# Antibody variants against a DUF86 protein

The target was a DUF86 domain-containing protein from Acidithiobacillaceae. Its site was a mostly helical surface with adjoining loops, mixing charged side chains with aromatic and other nonpolar ones.

Target sequence: MPESSELMSALDAVHGRIEVLARRQATGMALPELVAAAVEEAAAMLRIMLSAEHKSYTSDADLLALWKALVKGSPHWNTIRDNCRELIYYQNCLRAERGDALPTRPDRMVMHTLRHIHLYLRSYVEQHGGGQV

Starting antibody Fv: VH: EVQLVQSGAEVKKPGASVKVSCKASGYTFTDYPMHWVRQAPGQGLEWIGGIYPELGAEFYRRKFQGRVTMTADTSTSTVYMELSSLRSEDTAVYYCARTADVYYYFAYWGQGTLVTVSS VL: DVQVTQSPSSLSASVGDRVTITCRSSESNEFLGEDDDLSWYLHKPGKAPQLLIYEASNRASGVPDRFSGSGSGTDFTLTISSLQPEDFATYYCQQIVGFISTFGQGTKVEIK

Folding the sequences together gives this model.
């Protein structure tokens, strides 16, 4: 049965929301709102993967906690560690009013980072969650 | 294997600009940011900034903002750092550096490029 | 930006000595929430810096086990258990907060 097709459908739904978010970014969405939405979508993707891996997490886990729960026993997830840290860094910078610590084009960096997480996780599911006969 | 090969030494006059190149090989160029670090004579290491090649997104230490520009050419897997309005205190060895696969620590370094600013 | 202070700035030692270098950061949790994002480098004149320790305590590939790192939060230590002739160099700690990298000012280890 297509557990991997259910995973792909769930990740495809997140991709749809990411593309909606990209259009809102292009029409002037405020950066703090954009970062908050990106953190939520990254967390949604990590929750999908944690459920698929039968790993537990607390309902109030933040993005970095979700990543740490996912990577336990499976160090190949380390590739998206920096992506998760980058999103949290943006949020923390904005909270502390430290815009001077952000990269150039921070709105584009947020979207790139979020798309990279999606691409990585989708590719992983295609390779390792592979369909049954 | 990862290799970072930099352009040769430069001698410049105050007020000029210098452009140092760093050619990468042995990995997927667009997957990692490239950083620049310098060391002036008798001084410690000083991080300058970096670039994500795919987007051209740049990040700099505040001290260098306005004087430094980084660009990437993905067709040649080469990053460039240009420093303008040169002063004698910009005399240094400039290194490009790439992070490790899973960490933001610099595991791979170029051989360094000496830039000398003198009248 | 983060301030990173090494101690001492220099030291003199003999082959076989135990050497301890400390690194203190002004900001450990403001932007990341991870206390062990600190690395140590060895640097000799005319050569590129060499990564010795990452994530506070992990030796990089090919680094001899006489090098060890410890610490968390804002206080970190590099220890060389028995100094060798090739270890006379300048040592740097580095902390990363997001995209921003900050090196300590360096500790020069000189032959006595």

All structures and outcomes here were predicted by a model, and none was measured in an experiment. Antibody residues are marked heavy or light and numbered sequentially along each chain; unmarked residues belong to the target. Each variant was built on and compared with the best design so far, called the parent.

1. Light D37Q left the ranking about the same. The aspartate in CDR-L1 had formed salt bridges with R81 and R85, whereas glutamine only grazed R85. Light D35 and light E55 picked up salt bridges to R85, so neighboring acids may have covered the loss.

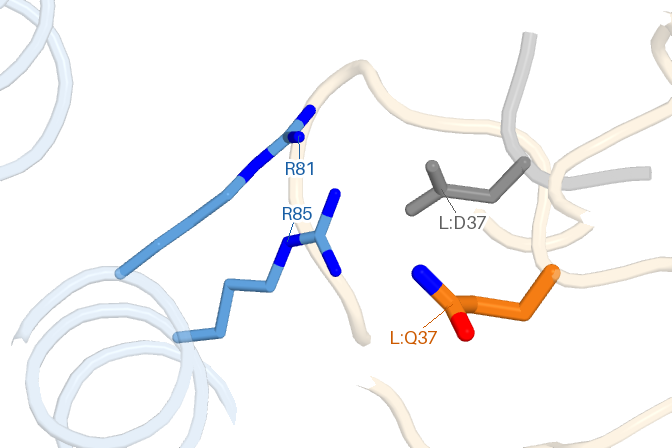
Light D37Q beside R81 and R85, with the old side chain gray, the new one orange and target residues blue. These views use one predicted model apiece and draw its polar contacts as dashes; the description keeps to bonds found in a majority of the models.

2. Heavy E58Q with light I96D ranked far lower. Heavy E58 had hydrogen-bonded to T104 through its backbone, and light I96 had only brushed R85. The variant could not be placed reliably on the target, so its contacts offered no explanation, and neither mutation could be singled out.

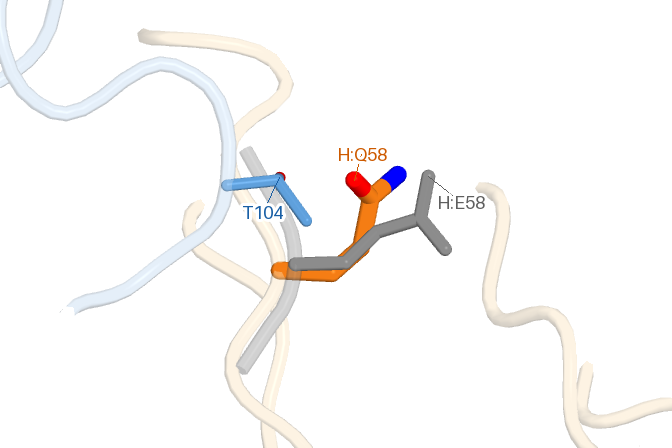
Heavy E58Q near T104, with the variant laid onto the parent's pose.

3. Light G33V made predicted binding far stronger and gave a new parent. The glycine in CDR-L1 had made no consistent contact, while valine nestled against R85, I88 and Y89, probably covering nonpolar surface that glycine left bare. Elsewhere, heavy L55, heavy V102 and heavy Y103 gained packing, although heavy R62 lost its salt bridge to D100.

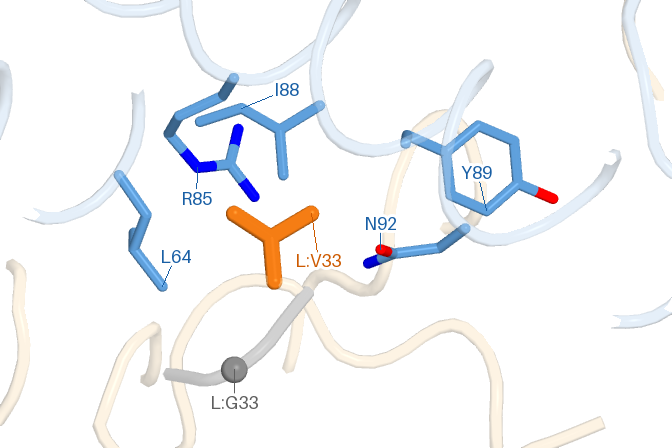
Light G33V among L64, R85, I88, Y89 and N92.

4. Heavy P33Y and light F31L together ranked higher, and both were carried forward. Where the CDR-H1 proline had lacked a lasting contact, tyrosine hydrogen-bonded to E86 and rested on M109, while heavy Y52 moved its hydrogen bond from E86 to H112. Light L31 kept the phenylalanine's packing with Y89, C93 and R98, gave up A101 and added a backbone hydrogen bond to N92. Either mutation, or both, could have supplied the gain.

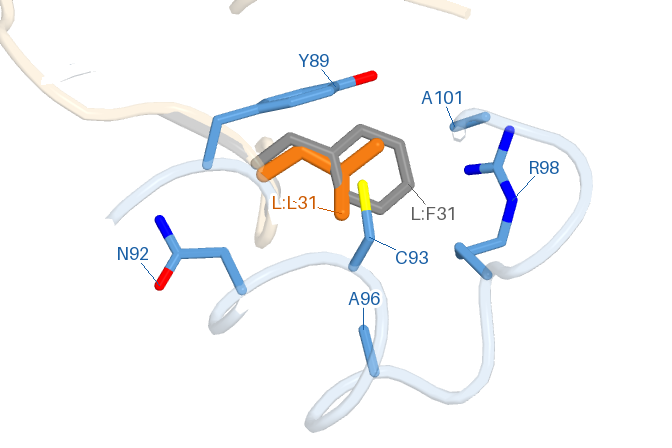
Light F31L with Y89, N92, C93, A96, R98 and A101.

5. Light V97Y made no clear difference to the ranking. Both side chains at this CDR-L3 position merely skimmed Y89, so the larger ring found little to add. Light L31 lost its Y89 packing and its hydrogen bond to N92, without evident cost.

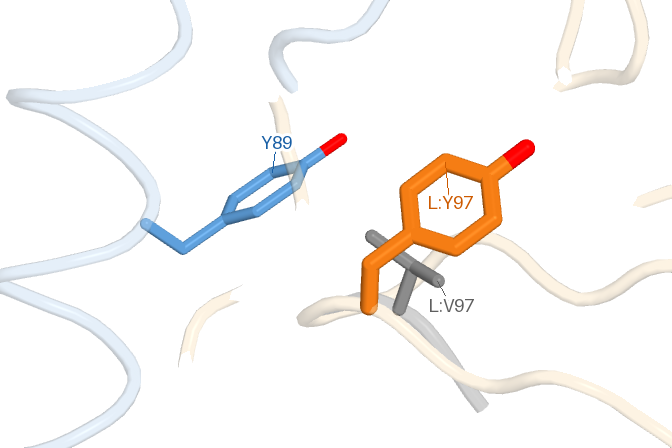
Light V97Y next to Y89.

6. With heavy L55W, predicted binding was far weaker. The leucine in CDR-H2 had sat against R108, M109 and H112, with its backbone hydrogen-bonded to R105. Tryptophan instead met L119 and S123 in a shifted pose, and heavy Y33 and heavy Y52 both came away from M109. The indole was probably too large for the leucine's place.

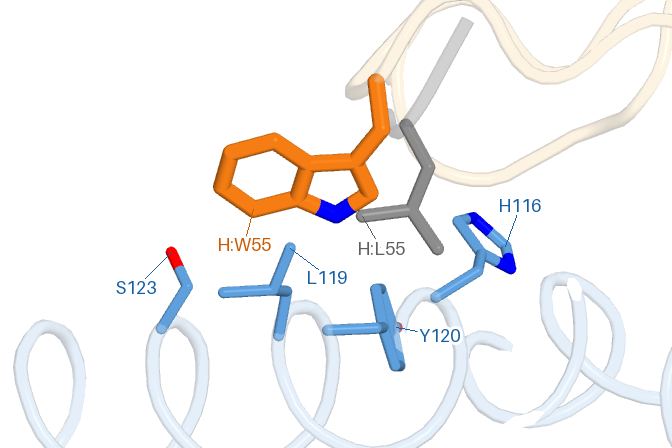
Heavy L55W near H116, L119, Y120 and S123, with the parent laid onto the new pose.

7. Pairing light L31W with light F99Y lowered the ranking. Tryptophan kept C93 and R98 and reached A96, but lost Y89 and the backbone bond to N92. Light Y99 retained all the phenylalanine's packing and added hydrogen bonds to E86 and Y90. Those extra bonds did not make the pair better, though the effect of each mutation remained unresolved.

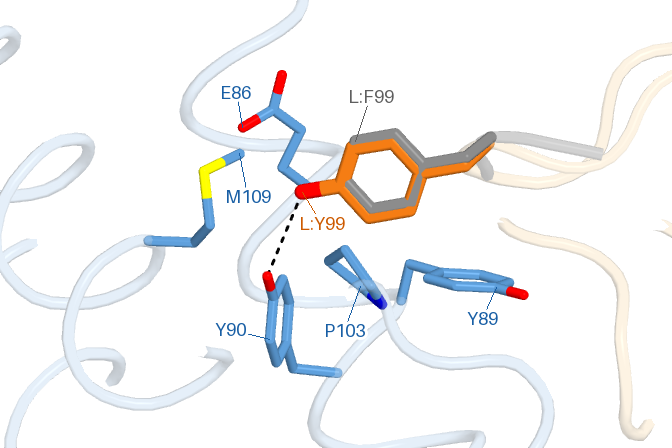
Light F99Y among E86, Y89, Y90, P103 and M109.

8. Light E30V plus light V97Y ranked roughly level with the parent. Light E30 had leaned on A96, whereas valine made only glancing contact with A96 and N92. Light Y97 again just grazed Y89, and light L31 again lost its bond to N92. Both mutated positions appeared peripheral.

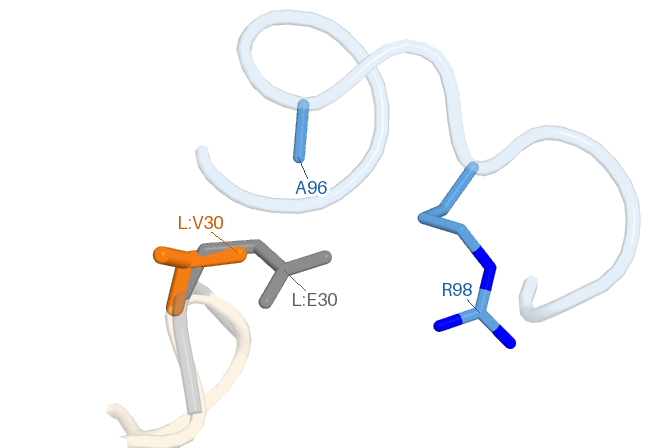
Light E30V beside A96 and R98.

9. Heavy G56Y with light E55W left predicted binding essentially unchanged. Like the glycine, heavy Y56 hardly reached T104 and R105. In CDR-L2, light W55 gave up a salt bridge to R81 but lay against both R81 and N78. Light D36 formed its own salt bridge to R81, perhaps another case of one acid standing in for another.

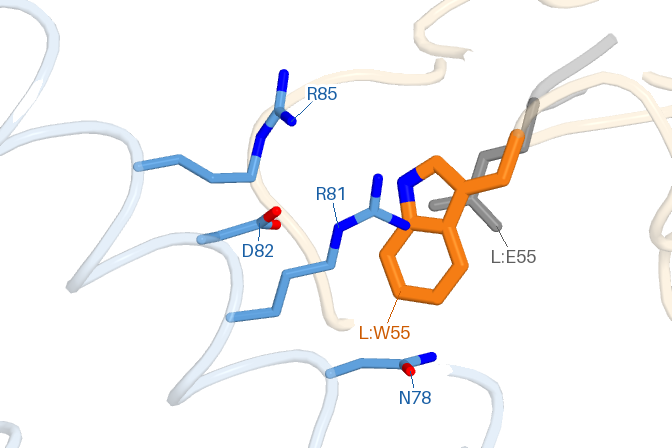
Light E55W with N78, R81, D82 and R85.

10. Heavy L55F ranked lower. Phenylalanine kept the backbone bond to R105 and the packing with R108, M109 and H112, so its own contacts did not explain the drop. Elsewhere, light F99 lost packing with M109 and light E55 with R81, suggesting that the rigid ring subtly changed how the antibody sat.

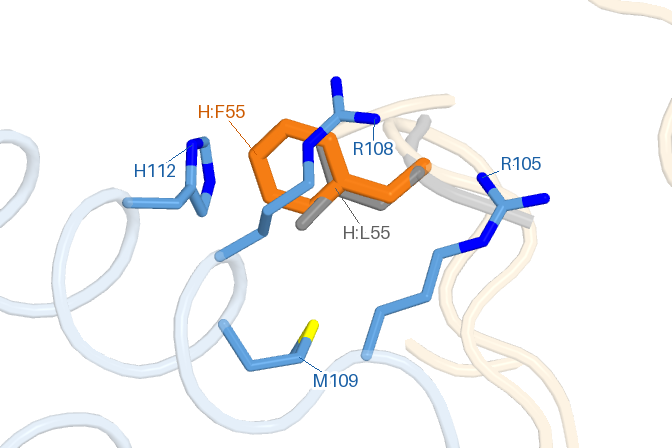
Heavy L55F among R105, R108, M109 and H112.

11. Combining heavy Y52L and light L31G weakened predicted binding. Heavy L52 still touched M109 and H112 but had no hydroxyl to bond with the histidine. Light G31 gave up the packing with Y89, C93 and R98 and kept only faint contact with N92. Both losses were plausible causes.

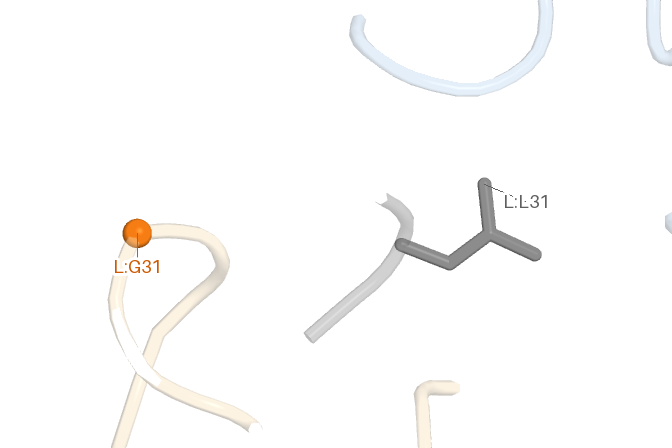
Light L31G, with the parent laid onto the new pose and no target residue close enough to draw.

12. Heavy Y103G ranked higher and became part of the parent. The CDR-H3 tyrosine had pressed against D82 and hydrogen-bonded to it through the backbone; glycine kept only the hydrogen bond. No new contact accounted for the gain. Removing the ring may have eased crowding or let the loop adopt a more comfortable shape.

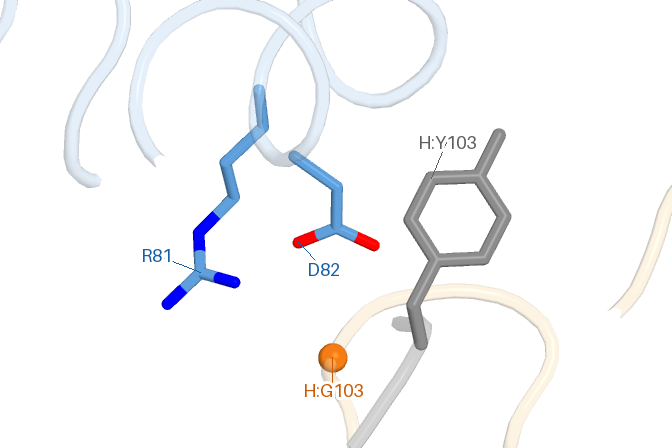
Heavy Y103G near R81 and D82, with the previous parent laid onto the new pose.

13. After light V97S, the ranking held about steady. Serine skimmed Y89 just as valine and tyrosine had, suggesting that neither size nor polarity mattered much here. Light D36 gained a salt bridge to K72, while light L31 lost its bond to N92.

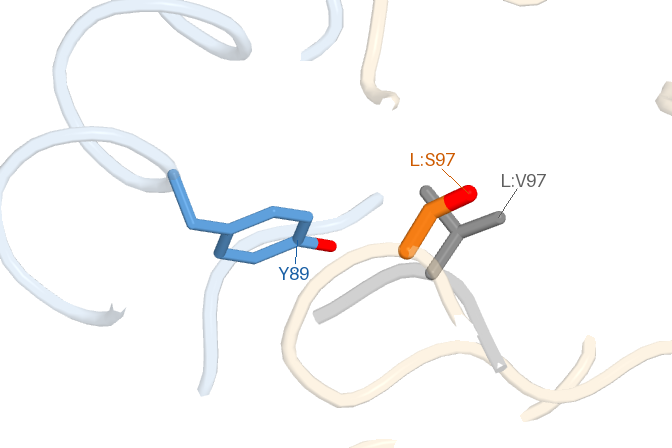
Light V97S next to Y89.

14. Heavy Y52V together with heavy E54D gave weaker predicted binding. Valine kept M109 but lost both packing and hydrogen bonding with H112. Heavy D54 formed its own hydrogen bond to H112, yet heavy Y33 lost M109 and heavy L55 lost R108. Both variants that removed heavy Y52 fell in rank, hinting that the tyrosine mattered, although neither changed it alone.

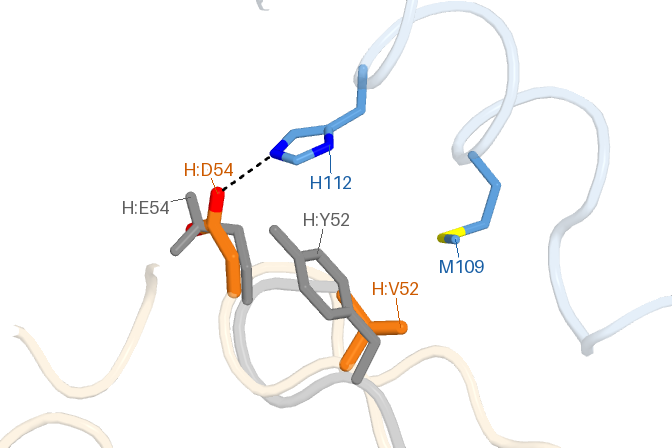
Heavy Y52V and heavy E54D beside M109 and H112.

15. Heavy L55R ranked far below the parent. Arginine lay against H112 and hydrogen-bonded to it, but lost the leucine's contacts with R105, R108 and M109. The antibody shifted, breaking the backbone pairing of heavy E58 with T104, and new light-chain salt bridges did not compensate. A long, positive side chain probably suited neither the space nor the nearby target arginines.

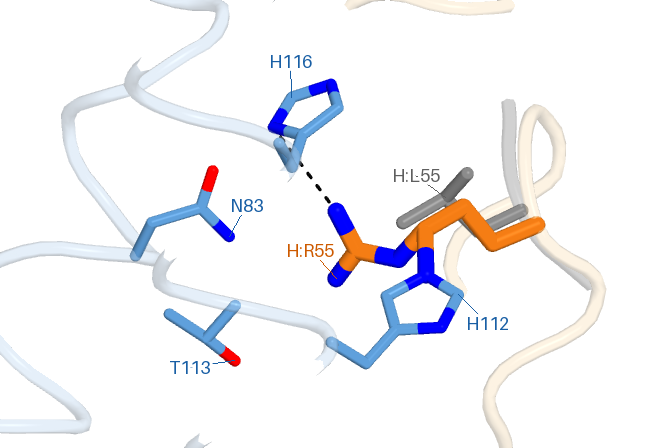
Heavy L55R near N83, H112, T113 and H116, with the parent laid onto the new pose.

The best design overall was variant 12, carrying heavy P33Y, heavy Y103G, light F31L and light G33V. It ranked far higher than the start, and its interface was predicted with confidence.

Final sequence: VH: EVQLVQSGAEVKKPGASVKVSCKASGYTFTDYYMHWVRQAPGQGLEWIGGIYPELGAEFYRRKFQGRVTMTADTSTSTVYMELSSLRSEDTAVYYCARTADVGYYFAYWGQGTLVTVSS VL: DVQVTQSPSSLSASVGDRVTITCRSSESNELLVEDDDLSWYLHKPGKAPQLLIYEASNRASGVPDRFSGSGSGTDFTLTISSLQPEDFATYYCQQIVGFISTFGQGTKVEIK

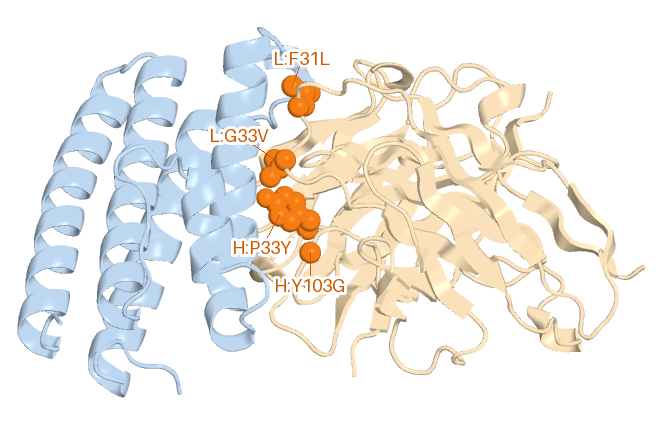
The whole final complex, with the target pale blue, the antibody pale orange and side chains that differ from the start as orange spheres.

For this target, the predictions favored well-fitted nonpolar side chains around M109 and Y89. Near M109, heavy L55 outranked every replacement tried, and heavy Y33 and heavy Y52 combined ring packing with hydrogen bonds to E86 and H112, respectively. Near Y89, compact light V33 gave the clearest gain, alongside light L31 and the aromatic light F99. Backbone hydrogen bonds tied heavy E58 to T104 and heavy G103 to D82, where glycine was preferred to tyrosine.

Acidic light-chain residues faced K68, K72, R81 and R85, although light D37 and light E55 each seemed replaceable when another acid could step in. The changes to avoid were aromatic bulk or positive charge at heavy L55. On the less certain evidence of paired mutations, the predictions also disfavored removing the ring of heavy Y52, replacing light L31 with glycine or tryptophan, and combining heavy E58Q with light I96D.